The target is the phosphocarrier protein HPr from Mycoplasmatota.

Target sequence: MKQHRFVISSKEGLHARPAAKLSQLASTYQDRIDIIYEDCQMTLKSIIGVMSLGIPEGAEFYIQVEGRNEDEMISRVQNLLLEEGLIE

Starting binder: PSLDDKIFEAFLAILVRTFPEQNGGRGPAYRPGKELVRDLREAVERGEPLKELRKRARRIVFNPEYAAALKEADRRALEILNQ

Computed backbone of the complex, before any changes:
């Protein structure tokens, strides 16, 4: 299991387009991948689940990966978040 | 309407269709899952802003009783985004 901390740097946050891109990436992963914000834990594979967290600018969240190639999967998530301008 | 709004409206429609009103929209007070959908339906009928409806629906998203509805809404969201 690997867990990685991110901080949202965008005002729009995990809105529909980035949530969908995260969900599509997460859905290629055969094992468990979750997003964690405060006391909420949701599969990263759900577009609406990710959108519903309502993570505000400046807030921290975690991606938790449990399975094969955990480091690679965290790197792919990080690169996507950077590409979408969601983190710095 | 934004893509977020369109996706959320589709989710609301799925929830309302999946859990039709029974006994005048009232269930036992201690069944939070059904109570949440009833309260959401009533808020929609009152014409509450979509922003407030989204807050109400948030608790339904984390309730495992609605996992099938969430999965259908995710498929619909992807369809909306691919148009």
């Amino acid at each position: 299991m690997k867990q990685h901390r991110f901080v949202i740097s965008s005002k729009e946050g995990l809105h529909a387009r980035p949530a969908a891109k995260l969900s599509q990436l997460a859905s290629t992963y055969q094992d468990r991948i979750d997003i964690i914000y405060e006391d909420c834990q949701m599969t990263l594979k759900s577009i609406i689940g990710v959108m519903s967290l309502g993570i505000p600018e400046g807030a921290e969240f975690y991606i938790q990966v449990e399975g094969r190639n955990e480091d690679e999967m965290i790197s792919r998530v990080q690169n996507l978040l950077l590409e979408e301008g969601l983190i710095e | 309407p934004s893509l977020d709004d369109k996706i959320f409206e589709a989710f609301l429609a799925i929830l309302v269709r999946t859990f039709p009103e029974q006994n005048g929209g009232r269930g036992p007070a201690y069944r939070p899952g059904k109570e949440l959908v009833r309260d959401l339906r009533e808020a929609v009928e009152r014409g509450e802003p979509l922003k407030e409806l989204r807050k109400r629906a948030r608790r339904i998203v984390f309730n495992p009783e609605y996992a099938a509805a969430l999965k259908e809404a995710d498929r619909r969201a992807l369809e909306i985004l691919n148009q």

All structures and effects on binding described here are computed estimates, and none has been measured.

What does F11L+A73L do to the starting binder, the first template?

Prediction: The modelled interaction gets much weaker. Leu11 in binder helix 1 touches the target's Ile48, as Phe11 does, and Leu73 in helix 4 leans on it where Ala73 only grazes it. The binder's Asp4 loses the target's Met51. The reshaped surface may fit Ile48 less well, but neither mutation is tested alone.

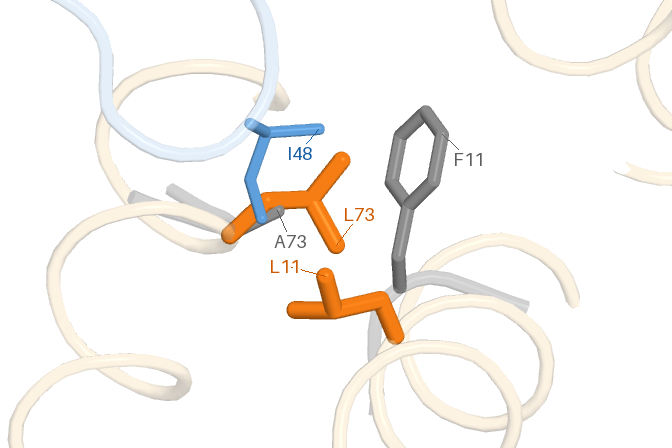
F11L+A73L beside the target's Ile48, with old side chains gray, new ones orange and target residues blue. Only one of the repeated predictions is pictured each time, with dashes for its possible hydrogen bonds; a bond that most other predictions lack is treated as absent in the text.

How does the binder fare with L3Y+L81W?

Prediction: It scores about level with the template, which stays. Tyr3 in helix 1 gives up Leu3's contact with the target's Arg17. Trp81 in helix 4 covers the target's Ala16, Arg17 and now Ala20, but lacks Leu81's backbone hydrogen bond to Arg17. Gains and losses may cancel.

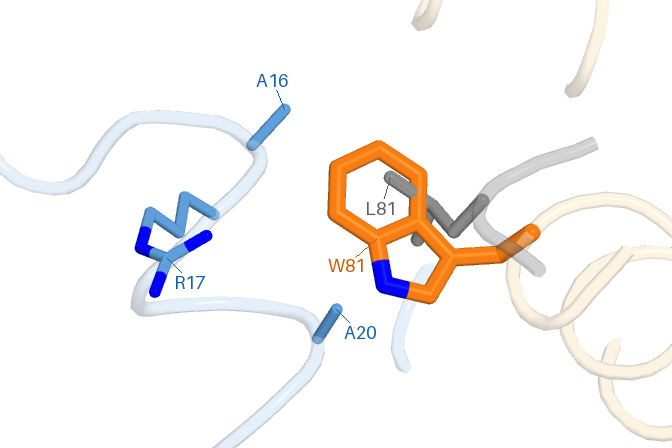
L81W with the target's Ala16, Arg17 and Ala20.

What follows from G25A+F62K?

Prediction: The modelled interface improves, and this design becomes the template. Loop position 25 has no steady target contact before or after. In helix 3, Lys62 keeps Phe62's contact with the target's Met42 but lets go of Cys40. The binder's Arg54 and Val61 gain the target's Ser52 and Gly49, respectively, while Leu3 leaves Arg17. Helix 3 may sit more snugly, though either mutation could be responsible.

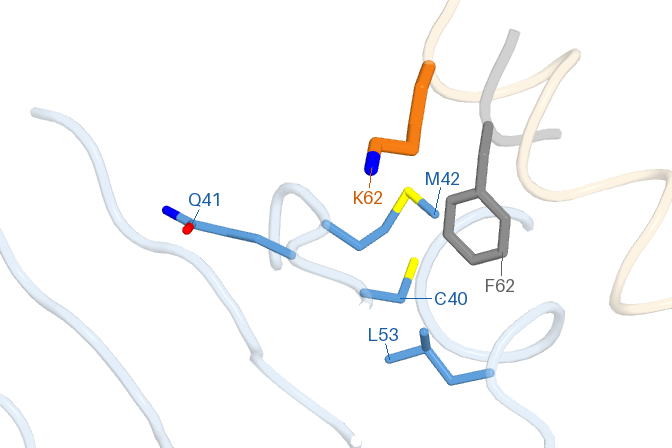
F62K with the target's Cys40, Gln41, Met42 and Leu53.

What is the effect of K34E+I80A?

Prediction: Predicted affinity decreases sharply, and the template is kept. Neither position, in helices 2 and 4, steadily touches the target in either design, so direct contacts do not explain this. The binder's Val61 loses the target's Gly49 and Leu78 loses Ile47, perhaps through a change in the binder's own packing.

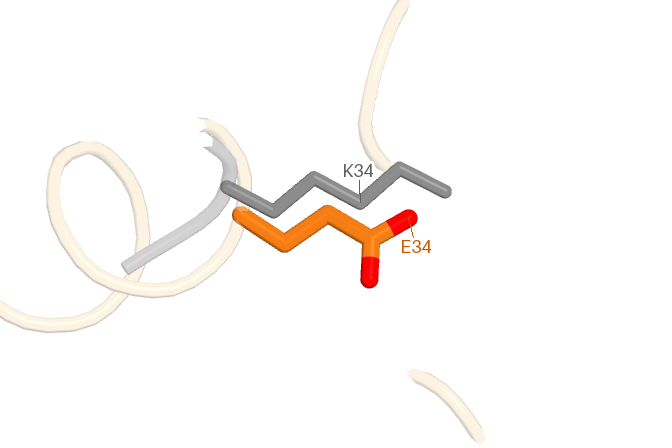
K34E, with no target residue close enough to be drawn.

What happens with R58I+K62G?

Prediction: This pair scores below the template and is dropped. In helix 3, Arg58 lies against the target's Met42, Ser52 and Leu53 and hydrogen bonds to the backbone of the last two. Ile58 keeps the packing and adds Cys40, but its side chain cannot form those bonds. Gly62 loses the target's Met42, and glycine may also loosen the helix.

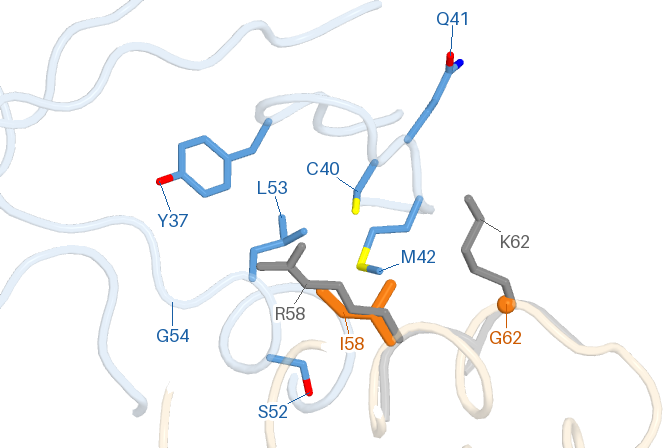
R58I+K62G near the target's Cys40, Met42, Ser52 and Leu53.

How does D4Y+V61N compare with the template?

Prediction: Predicted binding is far weaker, so the template stands. Asp4 in helix 1 touches the target's His15, Ala16 and Met51 and hydrogen bonds to the Ala16 backbone. Tyr4 holds only Met51, bonding to its backbone instead. Asn61 in helix 3 trades Val61's contacts with the target's Met42 and Gly49 for a hydrogen bond to Ser52. The new bonds, and a salt bridge from the binder's Arg58 to the target's Glu38, apparently do not compensate.

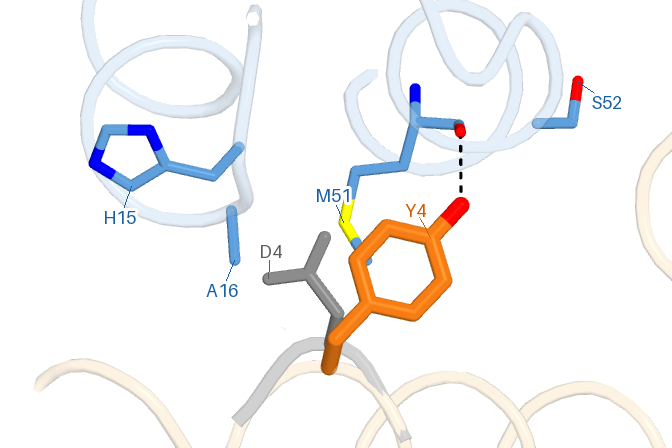
D4Y with the target's His15, Ala16, Met51 and Ser52.

What comes of D4E+F11I?

Prediction: The modelled interface deteriorates greatly, and both mutations are discarded. Glu4 keeps the target's His15 and the Ala16 backbone bond, but no longer nestles against Ala16 or Met51. Ile11 touches the target's Met51 as well as Ile48. In helix 4, the binder's Ala73 loses Ile48 and Leu81 loses packing against Arg17, suggesting a shifted fit.

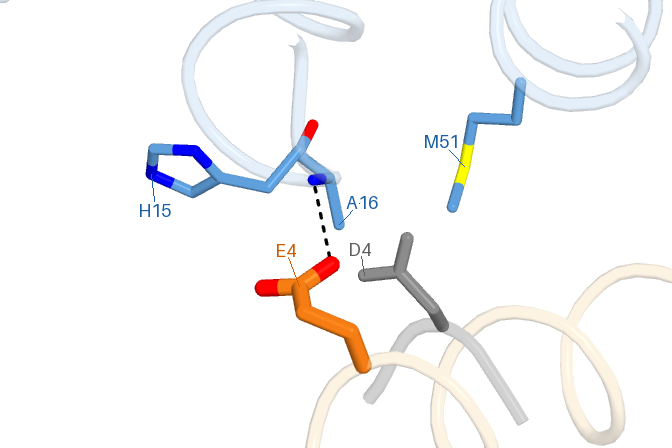
D4E with the target's His15, Ala16 and Met51.

Where does D4V+D74S leave the binder?

Prediction: It scores far below the template, which remains, and its position on the target is uncertain. In the template, Asp74 in helix 4 hydrogen bonds to the target's Ser46 and the backbone of Ile47 and Ile48. Like Asp4, it meets the start of a target helix, where exposed amides suit a carboxylate. Valine cannot supply such bonds and serine may be too short.

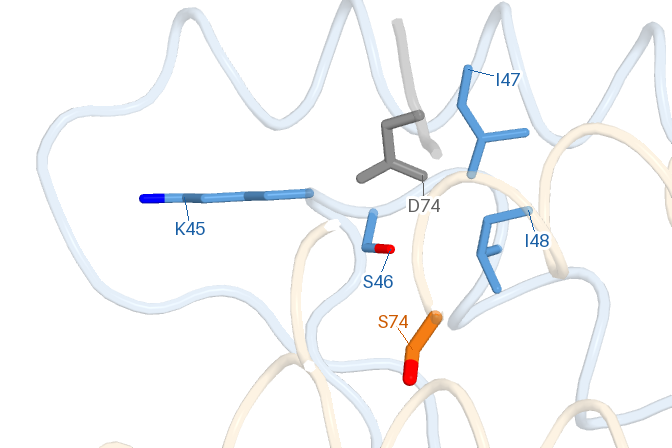
D74S, laid onto the earlier design's pose, with the target's Lys45, Ser46, Ile47 and Ile48.

What does D4F+R54H bring?

Prediction: A large decrease in predicted affinity leaves the template unchanged. His54 in helix 3 touches the target's Ser52 and Gly54, just as Arg54 does. Phe4 retains only the target's Met51, giving up His15 and the Ala16 backbone bond. That makes position 4 the likelier cause, although the pair is not separated.

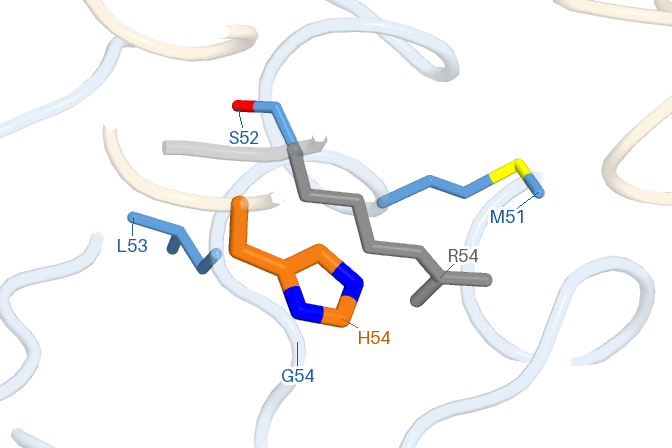
R54H with the target's Met51, Ser52, Leu53 and Gly54.

How does D4E+V61A turn out?

Prediction: The modelled interaction gets weaker, and the template is retained. Glu4 keeps the target's Ala16, including the backbone bond, and Met51, but loses His15. The smaller Ala61 reaches the target's Met42 but not Gly49. Both glutamate variants preserve the bond while shedding some packing, which suggests that aspartate's length fits better.

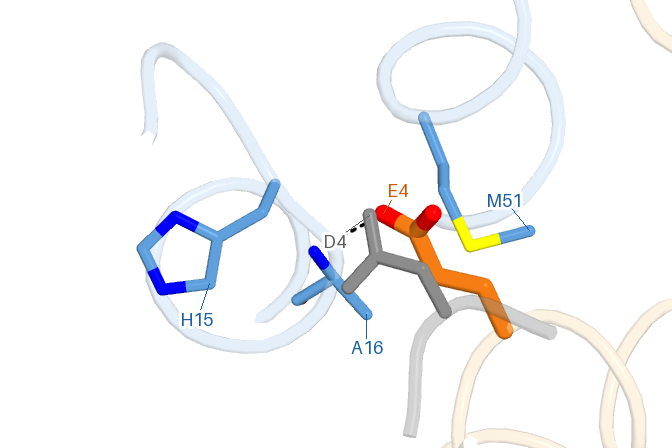
D4E beside the target's His15, Ala16 and Met51.

What is the result of V61F+L81D?

Prediction: Predicted binding is much weaker, and neither mutation is kept. Phe61 leaves the target's Met42 for Ile48, Gly49 and Ser52. Asp81 forms a salt bridge with the target's Arg17 but gives up Leu81's packing and backbone bond. The binder's Lys62 and Leu70 lose Met42 and Ile48, respectively. An exposed charge pair probably repays little of this lost nonpolar contact.

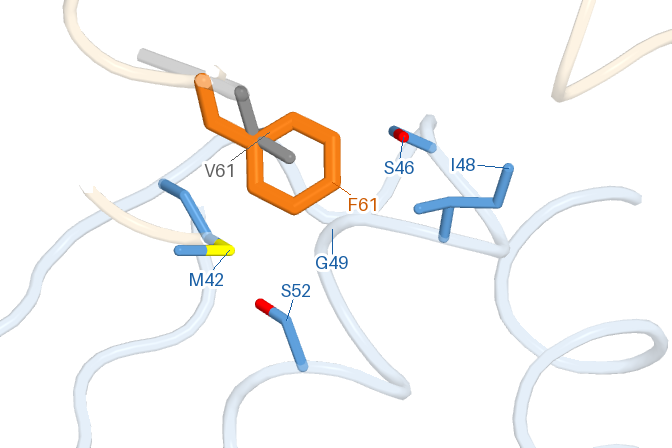
V61F with the target's Met42, Ser46, Ile48, Gly49 and Ser52.

What changes with R58L+K62E?

Prediction: The modelled interface deteriorates markedly, so the template carries on. Leu58 touches the target's Met42 and Ser52, without Leu53 or the backbone bonds. Glu62 only brushes Met42, and the binder's Val61 loses both Met42 and Gly49. Helix 3 seems to loosen, possibly in part because the target's nearby Glu38 and Asp39 disfavor the more negative charge.

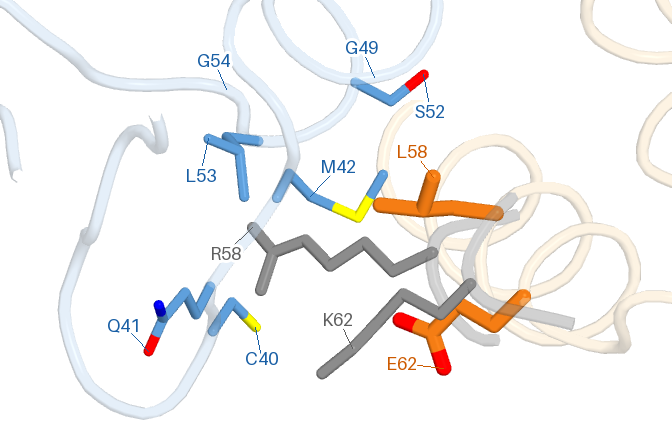
R58L+K62E near the target's Met42, Gly49, Ser52 and Leu53.

How does the binder respond to R58I+L78H?

Prediction: Predicted affinity is essentially unchanged, and the template stays. Ile58 again exchanges the backbone bonds for contact with the target's Cys40, while the binder's Lys62 loses Met42. His78 in helix 4 touches the target's Gln24 and Ile47, as Leu78 does. Arginine's bonds thus appear dispensable here, hinting that Gly62 contributes to the earlier R58I+K62G decline.

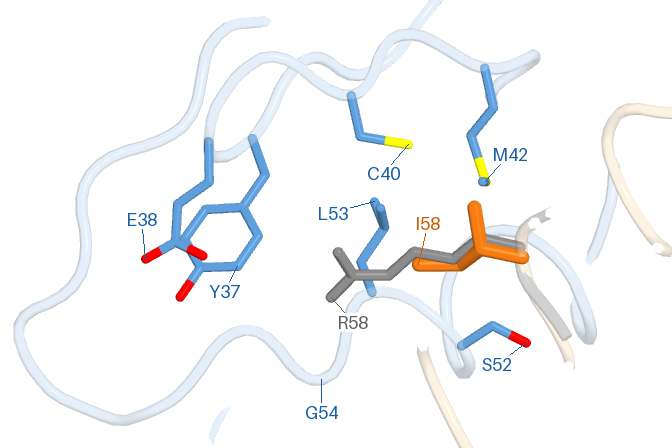
R58I near the target's Cys40, Met42, Ser52 and Leu53.

What does D4I+R58V do?

Prediction: The design scores far below the template and is set aside. Ile4 touches only the target's His15, with no bond to Ala16. Val58 reaches the target's Cys40 and Ser52 but misses Met42 and Leu53. The binder's Val61, Asp74 and Leu81 also lose packing, so the loosening appears to spread across the interface.

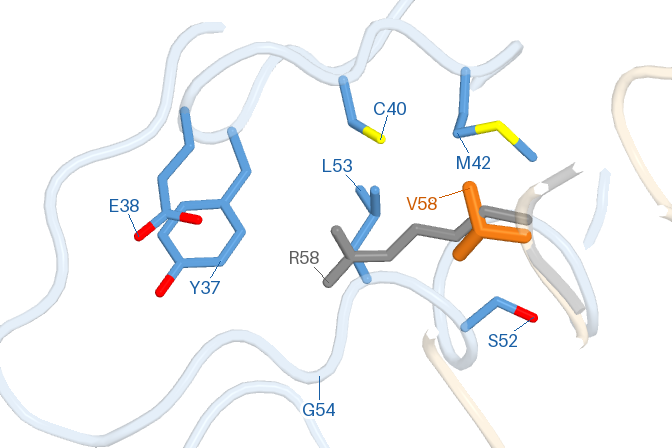
R58V near the target's Cys40, Met42, Ser52 and Leu53.

What is the outcome of V61W+L81M?

Prediction: The modelled interaction gets far weaker, and the template holds. Trp61 adds the target's Ile48 and Ser52 to Val61's contacts. Met81 adds the target's Ala20 and Ile47 but lacks the Arg17 backbone bond. Meanwhile the binder's Arg58 loses packing against Ser52, and Lys62 loses Met42. As with phenylalanine, a large ring at position 61 may displace its neighbors.

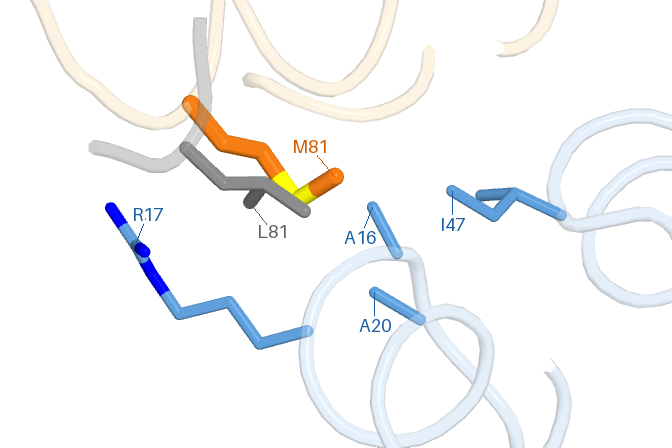
L81M with the target's Ala16, Arg17, Ala20 and Ile47.

How does D4L+L70N fare?

Prediction: Predicted affinity falls steeply, no reliable binding arrangement emerges, and the template is kept. The leucine side chain cannot reproduce Asp4's bond to the target's Ala16. In helix 4, polar Asn70 replaces a leucine that rests on the target's Ile48. Either change could matter.

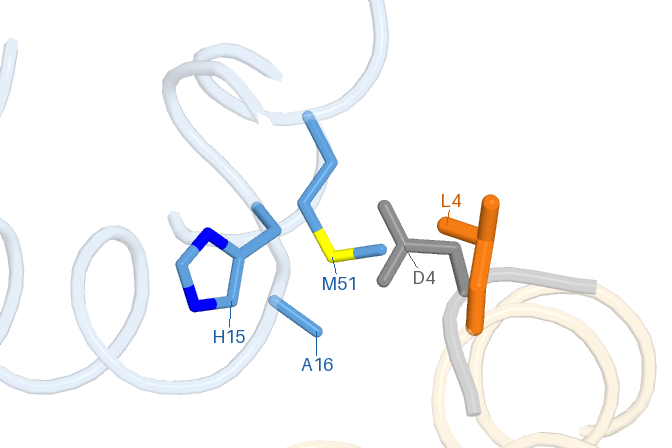
D4L with the target's His15, Ala16 and Met51.

What follows from D74Y+A77M?

Prediction: This variant scores far below the template, cannot be placed with confidence, and is dropped. In the template, Asp74 bonds closely around the target's Ser46, Ile47 and Ile48, while Ala77, a turn along helix 4, touches Ile47. Tyrosine and methionine are probably too bulky for this close approach.

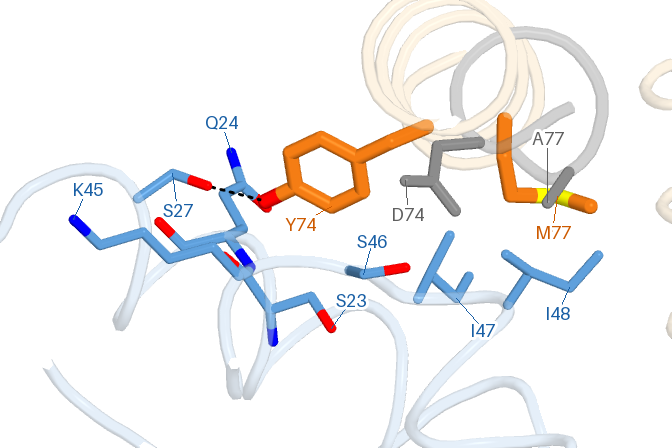
D74Y+A77M near the target's Ser23, Ser46, Ile47 and Ile48.

What happens with R54L+D74N?

Prediction: Predicted binding is stronger, and this design becomes the template. Leu54 keeps the target's Ser52 and exchanges Gly54 for Met51, a good nonpolar partner. Asn74 retains the target's Ile47 and its backbone bond, but bonds to Ser23 and the Lys45 backbone instead of Ser46 and Ile48. Its amide can both donate and accept hydrogen bonds, which may explain the switch. The binder's Val61 gains Ile48 as Leu70 and Ala73 lose it. Neither mutation can be credited alone.

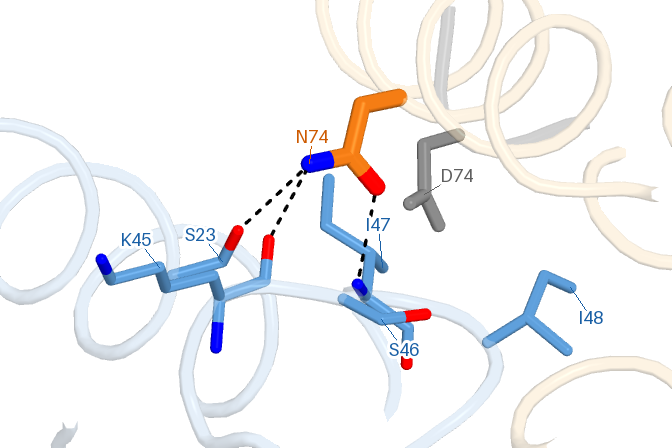
D74N with the target's Ser23, Lys45, Ser46, Ile47 and Ile48.

What is the effect of N74W+A77R?

Prediction: The modelled interface deteriorates severely, with no dependable placement, and the template stays. Tryptophan is unlikely to reproduce Asn74's bonds to the target's Ser23, Lys45 and Ile47, and arginine puts a long, charged chain where Ala77 meets Ile47. As with D74Y+A77M, crowding is a plausible cause.

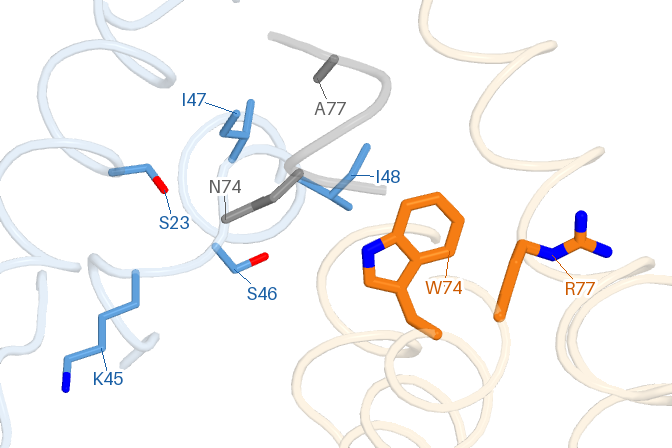
N74W+A77R, laid onto the earlier design's pose, near the target's Ser23, Lys45 and Ile47.

Which design is best overall?

Prediction: The design carrying G25A+R54L+F62K+D74N is the best, with a confidently modelled interface and much stronger predicted binding than the starting binder.

Final binder: PSLDDKIFEAFLAILVRTFPEQNGARGPAYRPGKELVRDLREAVERGEPLKELLKRARRIVKNPEYAAALKEANRRALEILNQ

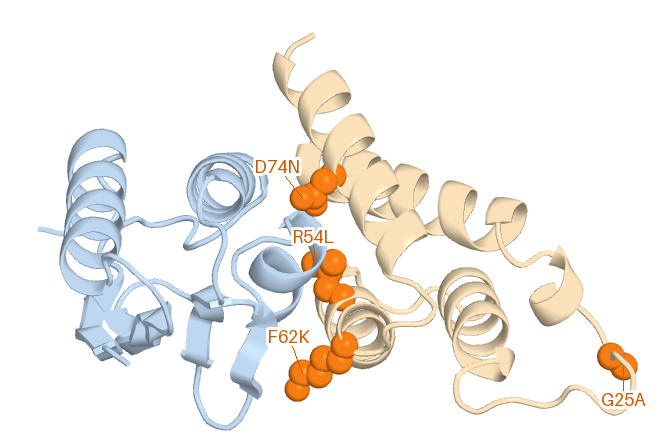
The final complex, with the target pale blue, the binder pale orange and side chains that differ from the start as orange spheres.

What does this target want from a binder?

The predictions favor nonpolar cover for the target's Met42, Ile47, Ile48 and Met51, flanked by short polar side chains that bond to its backbone. Since mutations come in pairs, each preference is an inference.

In binder helix 1, they favor Asp4 at the target's Ala16, as every design replacing it scores lower, with Ile7 on Met51 and Phe11 on Ile48. In helix 3, they favor Leu54 beside the target's Met51 and a compact Val61 over Met42, Ile48 and Gly49. Arg58, or possibly isoleucine, spans the target's Met42, Ser52 and Leu53, and Lys62 adds to the cover on Met42. In helix 4, they favor asparagine or aspartate at 74 and a small Ala77 against the target's Ile47. Leu78 meets the target's Gln24 and Ile47, and Leu81 meets Ala16 and Arg17, with histidine and tryptophan, respectively, apparently tolerated.

The predictions disfavor hydrophobic residues at binder position 4, large rings or a polar residue at 61, bulk at 74 and 77, and trading nonpolar packing for a salt bridge at 81.